Q: The target is a GIY-YIG domain-containing protein from Xanthomonadales: MKRDLVTATPAADAASQSPEADGAWCLYLIECRNGSYYAGITNRLDARYAAHVAGRGARYTRANPPLRLLGFRRYPDRASASRAEWQIKQLPRKRKLAFLLADSSQ

The starting binder is an antibody Fv: VH: QVQLVQSGAEVKKPGASVKVSCKASGYSIEDDFMHWVRQAPGQGLEWMGRIIVYLGNPKYAPRLQDRVTMTRDTSTSTVYMELSSLRSEDTAVYYCARINTNPSDDRDYWGQGTTVTVSS VL: DVVMTQSPLSLPVTLGQPASISCKSSQSLQNPFGNNLLNWFQQRPGQSPRRLIYEASNRDSGVPDRFSGSGSGTDFTLKISRVEAEDVGVYYCMQTFLNLYTFGQGTRLEIK

The two are predicted to dock like this:
């Protein structure tokens, strides 16, 4: 039996369309210059990432500037994205990208 | 030093199954994904799927989805690929590979390959 | 399905001369943030593959600087500025769009 930490990730086909085009909520993951990962949610990913790069995004990414955007995953609504954000933040660095990319299980 | 060591060559008849093992050393296999890639004689590389090792969560190439199963045993640091209902076109060298999910973290590492021959 | 098409399929090159390999995809590999999800691999005779380039233009650690990648969207190029004897082998592009991998057919580089 596959053990899921949380099932919030199964809801959306994260890679087929731009979140900005649909206004869809997504969970995203940034690699920071210090090697750590920063997770957040948004329905305006282009603008949100640009804000992080410009030092206007969050306290953490201001202190640890972004190096690259690792990926994102769409969710049906803000509530499901928020649950996924909470889940990914509980994971150690080495498990966060796997969480973002995992297929849903039954 | 990261190393992936695969099980030995197999000769199978059509309709049989084969299970190839890939034993990792030099890192914790739960730290990344493991991919399987095959190469028929004289042909190019074909991605078969990957498993997120710490979750046991596989994703398969659609063309092989009905016949391939990927599993792991973290206690022995080993990942397995099983291909069922073998056909002659499944004759190939089968590779396991750690292709880092974040490619800037480390280089890729590949097993030595396992030759599977399917003949009647 | 994303189809990856390489050209040429066979590339004889004189030692010390440049080589160029094209890879085209049936759809854009560029994500909304400008990252191109295209890798290049080398397979030397009798050996397992090895990644050379990730995300179109980033050279892996330990890869000689004579290798470079370029391109975006659907059109990508791998260049070797001065071919050496050790560069003999087959070169593959590979896309990772939608977390599904697809290799090109390969380009066989030979010294003539």
């Amino acid at each position: 039996m596959k053990r899921d930490l949380v099932t919030a990730t199964p809801a959306a086909d994260a890679a087929s369309q731009s979140p900005e085009a649909d206004g869809a909520w997504c969970l995203y993951l940034i690699e920071c210059r210090n090697g750590s990962y920063y997770a957040g949610i948004t329905n305006r990913l282009d603008a949100r990432y640009a804000a992080h790069v410009a030092g206007r995004g969050a306290r953490y990414t201001r202190a640890n500037p972004p190096l690259r955007l690792l990926g994102f995953r769409r969710y049906p609504d803000r509530a499901s994205a928020s649950r996924a954000e909470w889940q990914i933040k509980q994971l150690p660095r080495k498990r966060k990208l796997a969480f973002l990319l995992a297929d849903s299980s039954q | 030093q990261v190393q992936l060591v695969q099980s030995g060559a197999e000769v199978k008849k059509p309709g049989a199954s084969v299970k190839v093992s890939c034993k990792a050393s030099g890192y914790s296999i739960e730290d990344d994904f493991m991919h399987w890639v095959r190469q028929a004689p004289g042909q190019g590389l074909e991605w078969m799927g990957r498993i997120i090792v710490y979750l046991g969560n596989p994703k398969y190439a659609p063309r092989l989805q009905d016949r391939v199963t990927m599993t792991r045993d973290t206690s022995t640091s080993t990942v397995y690929m099983e291909l069922s209902s073998l056909r002659s076109e499944d004759t190939a060298v089968y590779y396991c590979a750690r292709i880092n999910t974040n490619p800037s973290d480390d280089r890729d590492y590949w097993g030595q390959g396992t030759t599977v021959t399917v003949s009647s | 399905d994303v189809v990856m098409t390489q050209s040429p399929l066979s590339l004889p090159v004189t030692l010390g001369q440049p080589a160029s390999i094209s890879c085209k995809s049936s759809q854009s590999l560029q994500n909304p943030f400008g990252n191109n999800l295209l890798n290049w691999f080398q397979q030397r005779p009798g050996q397992s593959p090895r990644r050379l380039i990730y995300e179109a233009s980033n050279r892996d650690s330990g890869v000689p600087d004579r290798f470079s990648g370029s391109g975006s969207g659907t059109d990508f190029t791998l260049k070797i500025s001065r071919v050496e004897a050790e560069d003999v082998g087959v070169y593959y592009c590979m896309q990772t769009f939608l977390n599904l991998y697809t290799f090109g057919q390969g380009t066989r580089l030979e010294i003539k």

Where do they meet?

A: The heavy chain covers a target helix bearing basic Arg93, Lys94 and Arg95 and nonpolar Leu97, Ala98 and Leu101, and reaches strand residues Glu31, Tyr37 and Arg68. The light chain touches a patch around target Leu45 and Leu69. Numbering is sequential along each chain, and residues not marked heavy or light are the target's. All structures and outcomes here are computed, with no experimental confirmation. Each mutant is compared with the template, the best design so far.

Q: What happens with heavy Ile52 to Gln plus heavy Tyr54 to Leu?

A: The isoleucine rests on Ala98 and Ala102, the tyrosine on Arg95 and Ala98. This mutant is a far poorer predicted binder and cannot be placed reliably. Losing close nonpolar cover over the alanines may be responsible, though the substitutions cannot be judged separately.

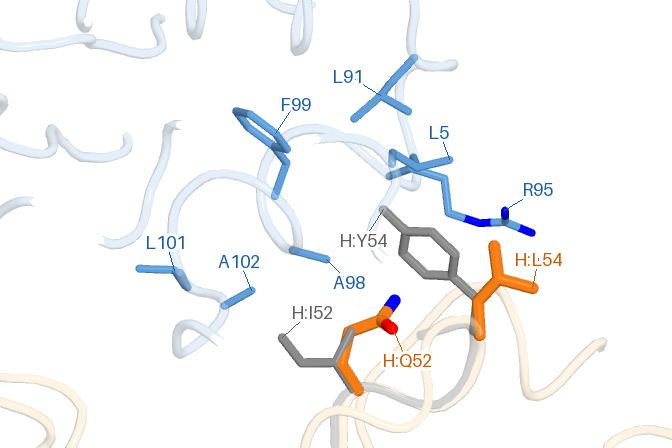
Heavy Ile52 to Gln and Tyr54 to Leu near target Arg95, Ala98 and Ala102, with old side chains gray, new ones orange and target residues blue. Dashes in these pictures mark polar contacts in a single prediction; the discussion ignores those that don't recur across predictions.

Q: And heavy Leu55 to Glu?

A: The leucine only grazes Arg3 and Ala102. The mutant comes out far behind in the prediction, with no dependable pose. Such light contacts hardly explain that, but a charge may be unwelcome beside the nonpolar helix face.

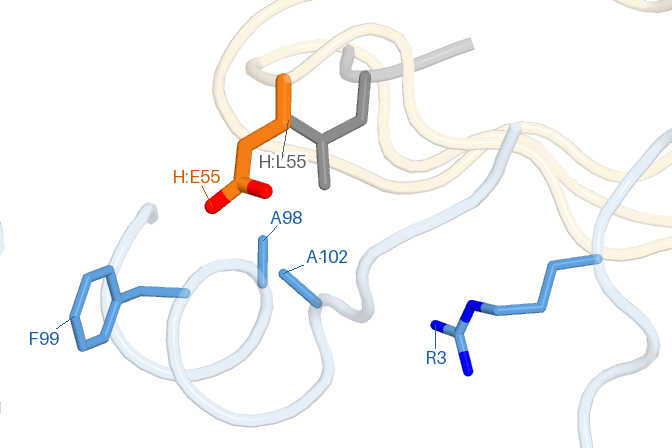
Heavy Leu55 to Glu beside target Arg3, Ala98, Phe99 and Ala102.

Q: What about heavy Asn102 to Pro?

A: This CDR-H3 asparagine hydrogen-bonds to Glu31 and Tyr37. The substitution is predicted to weaken binding greatly, and no convincing complex emerges. Proline cannot make those side-chain bonds and may also distort the loop.

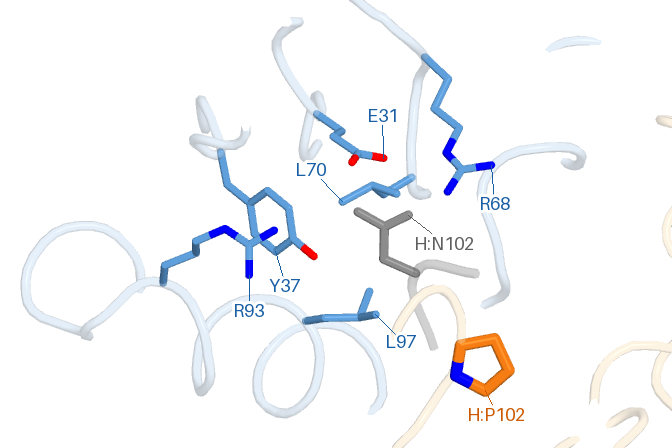
Heavy Asn102 to Pro near target Glu31, Tyr37 and Leu97.

Q: Suppose heavy Asp31 to Asn comes with heavy Ser104 to Thr?

A: The aspartate forms a salt bridge with Lys94, and the serine hydrogen-bonds to Arg68. The pair is strongly disfavored by the calculation, leaving the pose uncertain. Both substitutions look mild, yet the lost charge or threonine's extra methyl group could each disturb a polar contact.

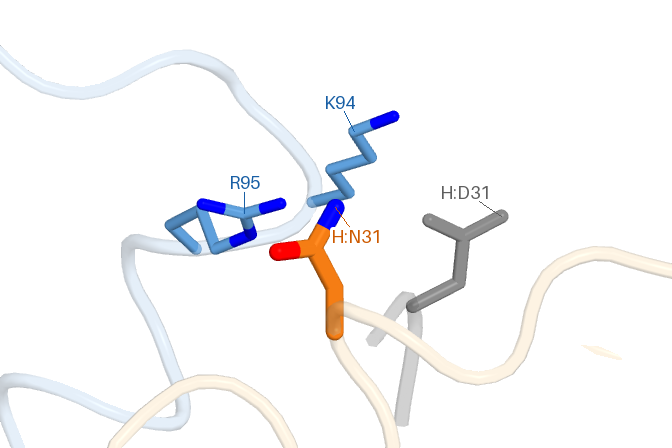
Heavy Asp31 to Asn beside target Lys94 and Arg95.

Q: How does heavy Asn102 to Ser fare with light Tyr54 to Thr?

A: The asparagine bonds to Glu31 and Tyr37, while the framework tyrosine has no lasting target contact. The mutant is expected to be a much weaker binder and has no reliable placement. Serine may be too short to reach both partners, or the tyrosine may support the antibody's own loops.

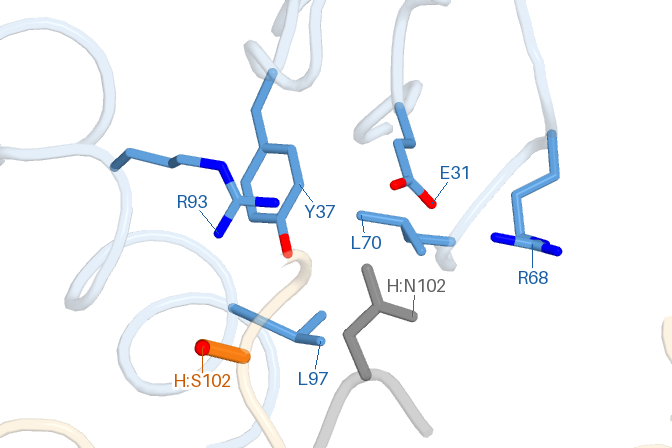
Heavy Asn102 to Ser near target Glu31 and Tyr37.

Q: What does light Leu98 to Gln do?

A: The leucine brushes Ala15 and Ser16. Predicted binding is about unchanged, so the template stays. The glutamine skims Ala14 and Ala15, and a shift in pose takes heavy Tyr54 off Ala98. This peripheral position seems to tolerate a polar side chain.

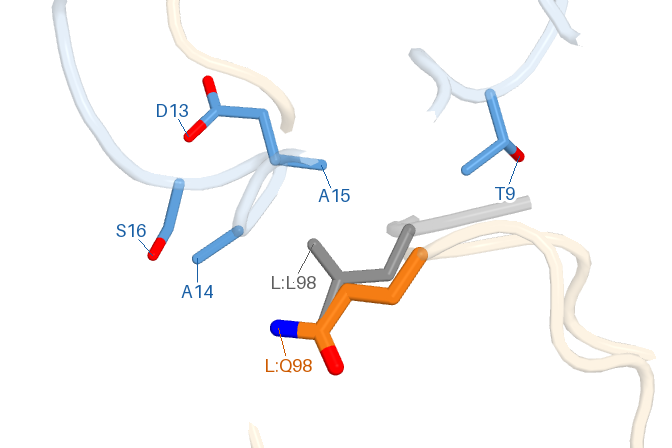
Light Leu98 to Gln beside target Ala14, Ala15 and Ser16.

Q: And light Pro32 to Tyr together with light Phe33 to Met?

A: In CDR-L1, the proline lightly meets Ser18, Pro19 and Asp46, and the phenylalanine lies against Leu45, Asp46, Leu69 and Phe72. This mutant is a better predicted binder and becomes the template.

In an altered pose, the tyrosine covers Ser18, Leu45, Leu69 and Phe72, hydrogen-bonds to Asp46 and makes a backbone-to-backbone bond with Ala15. The methionine sits on Leu69 and Gly71, and heavy Tyr54 trades Ala98 for Leu91. The pair probably helps by adding polar bonds while keeping the nonpolar patch covered.

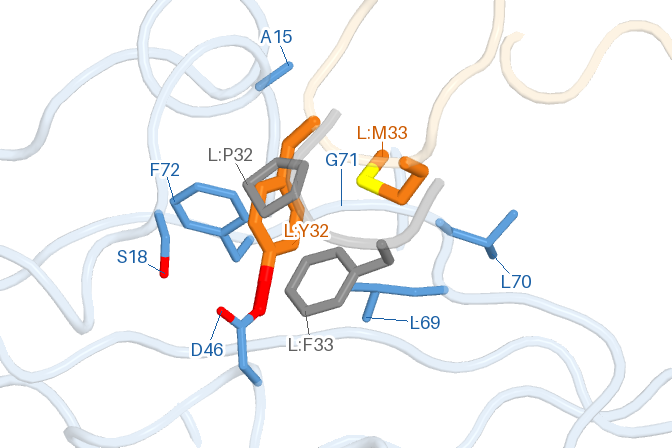
Light Pro32 to Tyr and Phe33 to Met among target Ala15, Asp46, Leu69 and Phe72.

Q: What comes of heavy Ser104 to Tyr?

A: In this template the serine has no consistent target partner. The mutant comes out behind in the prediction. The tyrosine presses against Glu31 and hydrogen-bonds to it, but the pose moves, suggesting that accommodating the ring costs more than the bond returns.

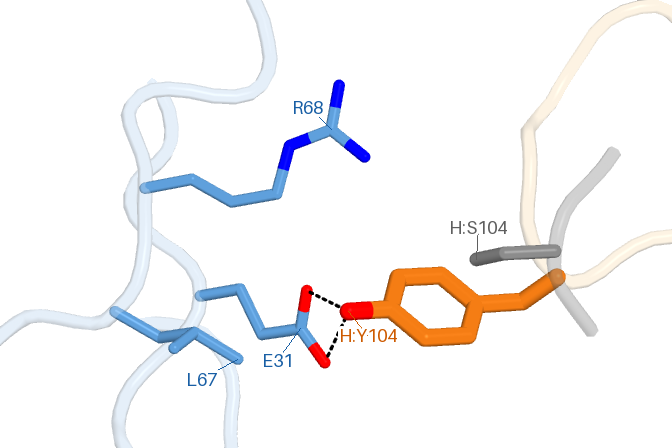
Heavy Ser104 to Tyr near target Glu31, Leu67 and Arg68.

Q: How about heavy Asn102 to Leu with light Met33 to Phe?

A: Here the asparagine bonds to Tyr37, and the methionine touches Leu69 and Gly71. The combination is a poorer predicted binder. The complex rearranges, putting the leucine on Leu97 and the phenylalanine on Ala15, Leu69, Leu70 and Gly71. The lost Tyr37 bond is a plausible cause, though neither substitution is isolated.

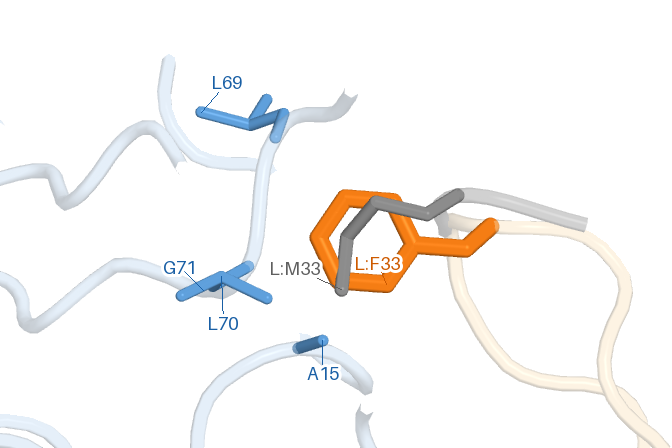
Light Met33 to Phe beside target Ala15, Leu69, Leu70 and Gly71.

Q: And heavy Tyr54 to Asp?

A: The tyrosine leans on Leu91 and Arg95 and hydrogen-bonds to the Arg95 backbone. The substitution is heavily disfavored by the calculation, with no trustworthy pose. Although an acid might seem suited to arginine, this spot appears to need the ring's broad surface.

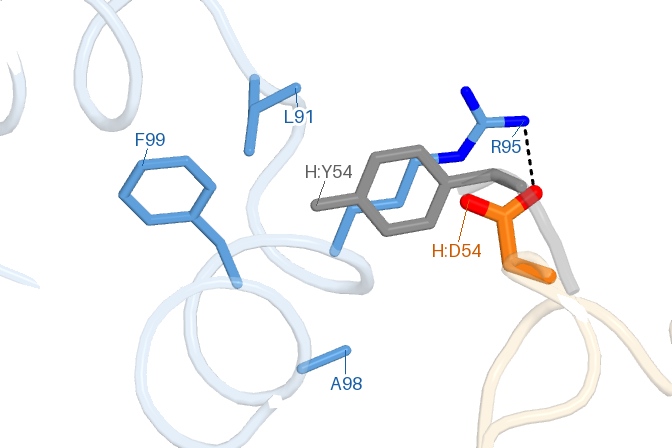
Heavy Tyr54 to Asp near target Leu91, Arg95 and Ala98.

Q: What if heavy Ser104 to Val accompanies light Glu55 to Lys?

A: Neither original residue keeps a regular target contact in this template. The mutant is a much poorer predicted binder, and its placement is unresolved. The contacts offer no explanation, though lysine might repel nearby Arg68, or branched valine might strain CDR-H3.

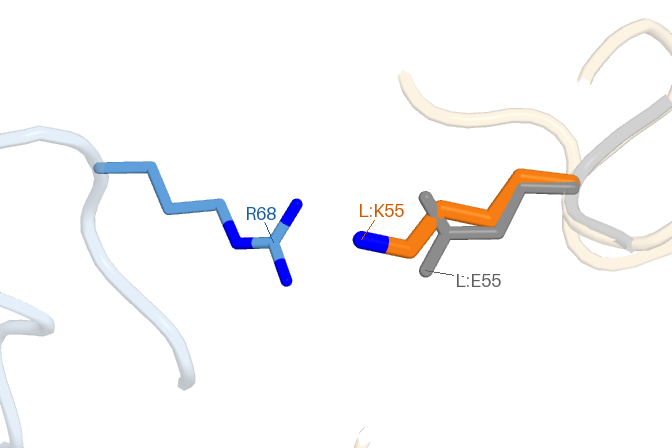
Light Glu55 to Lys near target Arg68.

Q: What about light Asn99 to Gln?

A: The asparagine hydrogen-bonds to the backbone of Leu101. The substitution is predicted to strengthen binding and joins the template. With the pose adjusted, glutamine keeps that bond and also rests against Leu101. Its extra methylene likely adds packing while preserving the amide's role.

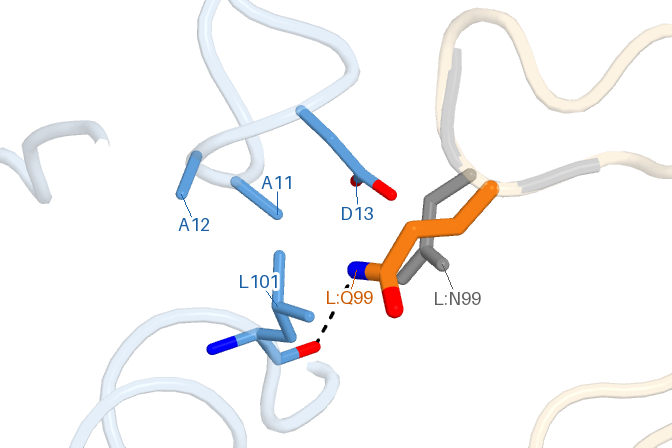
Light Asn99 to Gln beside target Ala12, Asp13 and Leu101.

Q: How does heavy Glu30 to Arg do alongside light Asn31 to Ser?

A: The glutamate bonds through its backbone to Arg95, and the asparagine just reaches Ala12, Asp13 and Ala15. The mutant is expected to be a weaker binder. In a changed pose, the serine touches Ala12 and the new arginine lies against Arg95. Repulsion between those positive charges is a likely cause, although the serine may contribute.

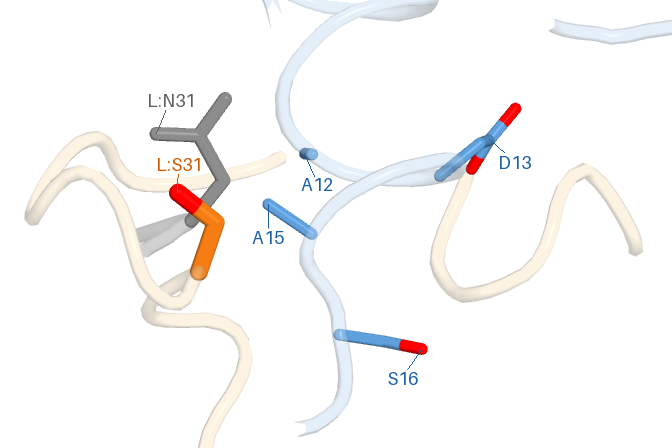
Light Asn31 to Ser near target Ala12, Asp13 and Ala15.

Q: And heavy Pro58 to Ser plus heavy Asp105 to Arg?

A: The proline contacts Gln106, while the aspartate has no stable target partner here. The pair is disfavored by the calculation. The serine loses that contact and the arginine approaches Arg93. As the binder moves, heavy Arg50 loses its bond to the Leu101 backbone and heavy Asn57 stops packing against Asp103. Like charges may again be involved, as may a loosened CDR-H2.

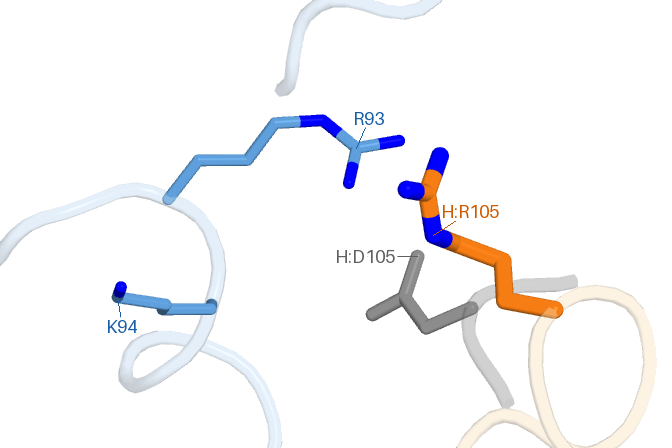
Heavy Asp105 to Arg beside target Arg93 and Lys94.

Q: What happens with light Tyr32 to Leu and light Leu98 to Gln?

A: The tyrosine now touches Ser18, Pro19 and Phe72 and bonds to Asp46, while the leucine lies on Pro10 and Ala14. The mutant comes out ahead in the prediction and becomes the template.

Light Leu32 settles against Pro19 and Leu45, and light Gln98 has no persistent contact. The binder repositions, bringing heavy Leu55 onto Val6 and Ala98 and heavy Thr101 onto Leu97. Heavy Tyr54 gives up Leu91 and its Arg95 backbone bond, and light Met33 leaves Gly71. The gain may come from better overall seating. The glutamine alone is neutral in the starting design, which points toward light Leu32, but the backgrounds differ.

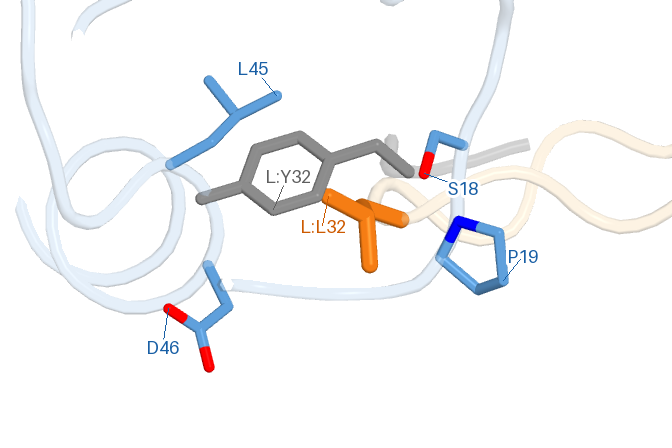
Light Tyr32 to Leu among target Ser18, Pro19, Leu45 and Asp46.

Q: What does heavy Ser104 to Tyr do in this template?

A: Here the serine hydrogen-bonds to Arg68. The substitution is predicted to weaken binding sharply. The tyrosine contacts Met1, Arg3 and Glu31 and bonds to Glu31, while heavy Asn102 loses its own Glu31 bond. In the displaced pose light Leu32 gains Leu69, but heavy Leu55 leaves Val6 and heavy Thr101 leaves Leu97. The bulky ring probably gains its contacts at its neighbors' expense.

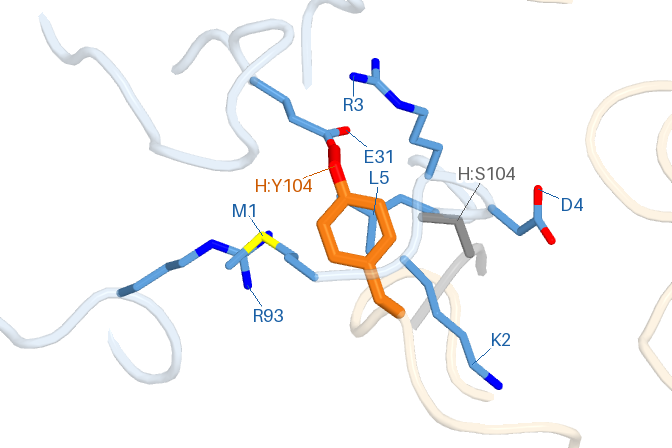
Heavy Ser104 to Tyr near target Met1, Arg3 and Glu31.

Q: And heavy Pro58 to Ser with heavy Asn102 to His?

A: The proline grazes Asp103 and Gln106, and the asparagine bonds to Glu31 and Tyr37 while touching Leu70. The mutant falls far behind in the prediction. Histidine keeps the Tyr37 bond and meets Lys94 but misses Glu31, and the serine's backbone bonds to Gln106. The pose changes, adding contacts such as a salt bridge from heavy Glu30 to Arg95 but pulling heavy Leu55 off Val6 and Ala98. Histidine may fit this polar site badly, though the serine could share responsibility.

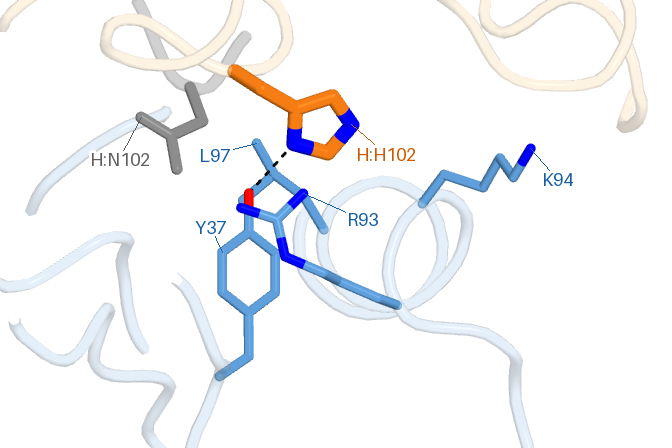
Heavy Asn102 to His beside target Tyr37, Lys94 and Leu97.

Q: Which design is best overall?

A: It carries light Pro32 to Leu, Phe33 to Met, Leu98 to Gln and Asn99 to Gln, and is a far better predicted binder than the start, with a confidently modelled interface.

Its sequence is: VH: QVQLVQSGAEVKKPGASVKVSCKASGYSIEDDFMHWVRQAPGQGLEWMGRIIVYLGNPKYAPRLQDRVTMTRDTSTSTVYMELSSLRSEDTAVYYCARINTNPSDDRDYWGQGTTVTVSS VL: DVVMTQSPLSLPVTLGQPASISCKSSQSLQNLMGNNLLNWFQQRPGQSPRRLIYEASNRDSGVPDRFSGSGSGTDFTLKISRVEAEDVGVYYCMQTFQQLYTFGQGTRLEIK

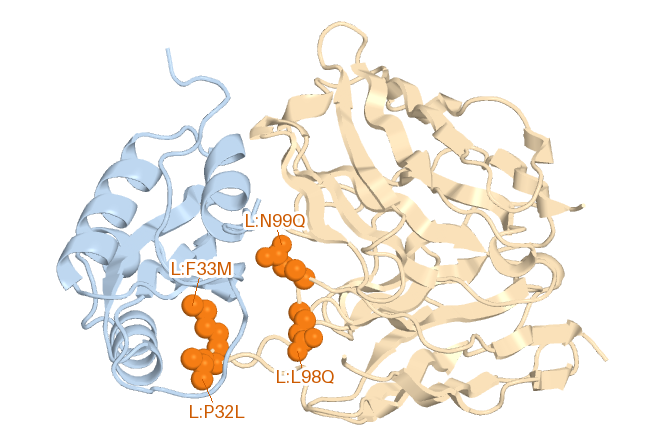
The final complex, with the target pale blue, the binder pale orange and side chains that differ from the start as orange spheres.

Q: So what does this target want from a binder?

A: The predictions favor nonpolar cover over Ala98, Leu101 and Ala102, supplied by heavy Phe33, Ile52 and Leu55, with the ring of heavy Tyr54 against Arg95. They favor acids facing the basic residues: heavy Asp31 at Lys94 and Arg95, heavy Asp105 at Arg93, and light Glu55 at Arg68. At the strands they prefer compact polar side chains, with heavy Asn102 bonding to Glu31 and Tyr37 and heavy Ser104 to Arg68.

The predicted gains lie in the light chain: a longer amide at light 99 against Leu101, and flexible nonpolar residues at light 32, against Pro19 and Leu45, and light 33, which ends up against Tyr49 and Arg68. Only the gain at light 99 is isolated.

The calculation disfavors acids at heavy 54 or 55, proline at heavy 102 and a bulky ring at heavy 104. Paired substitutions also argue, less directly, against other replacements of heavy Asn102 and against positive charges near Arg68, Arg93 or Arg95.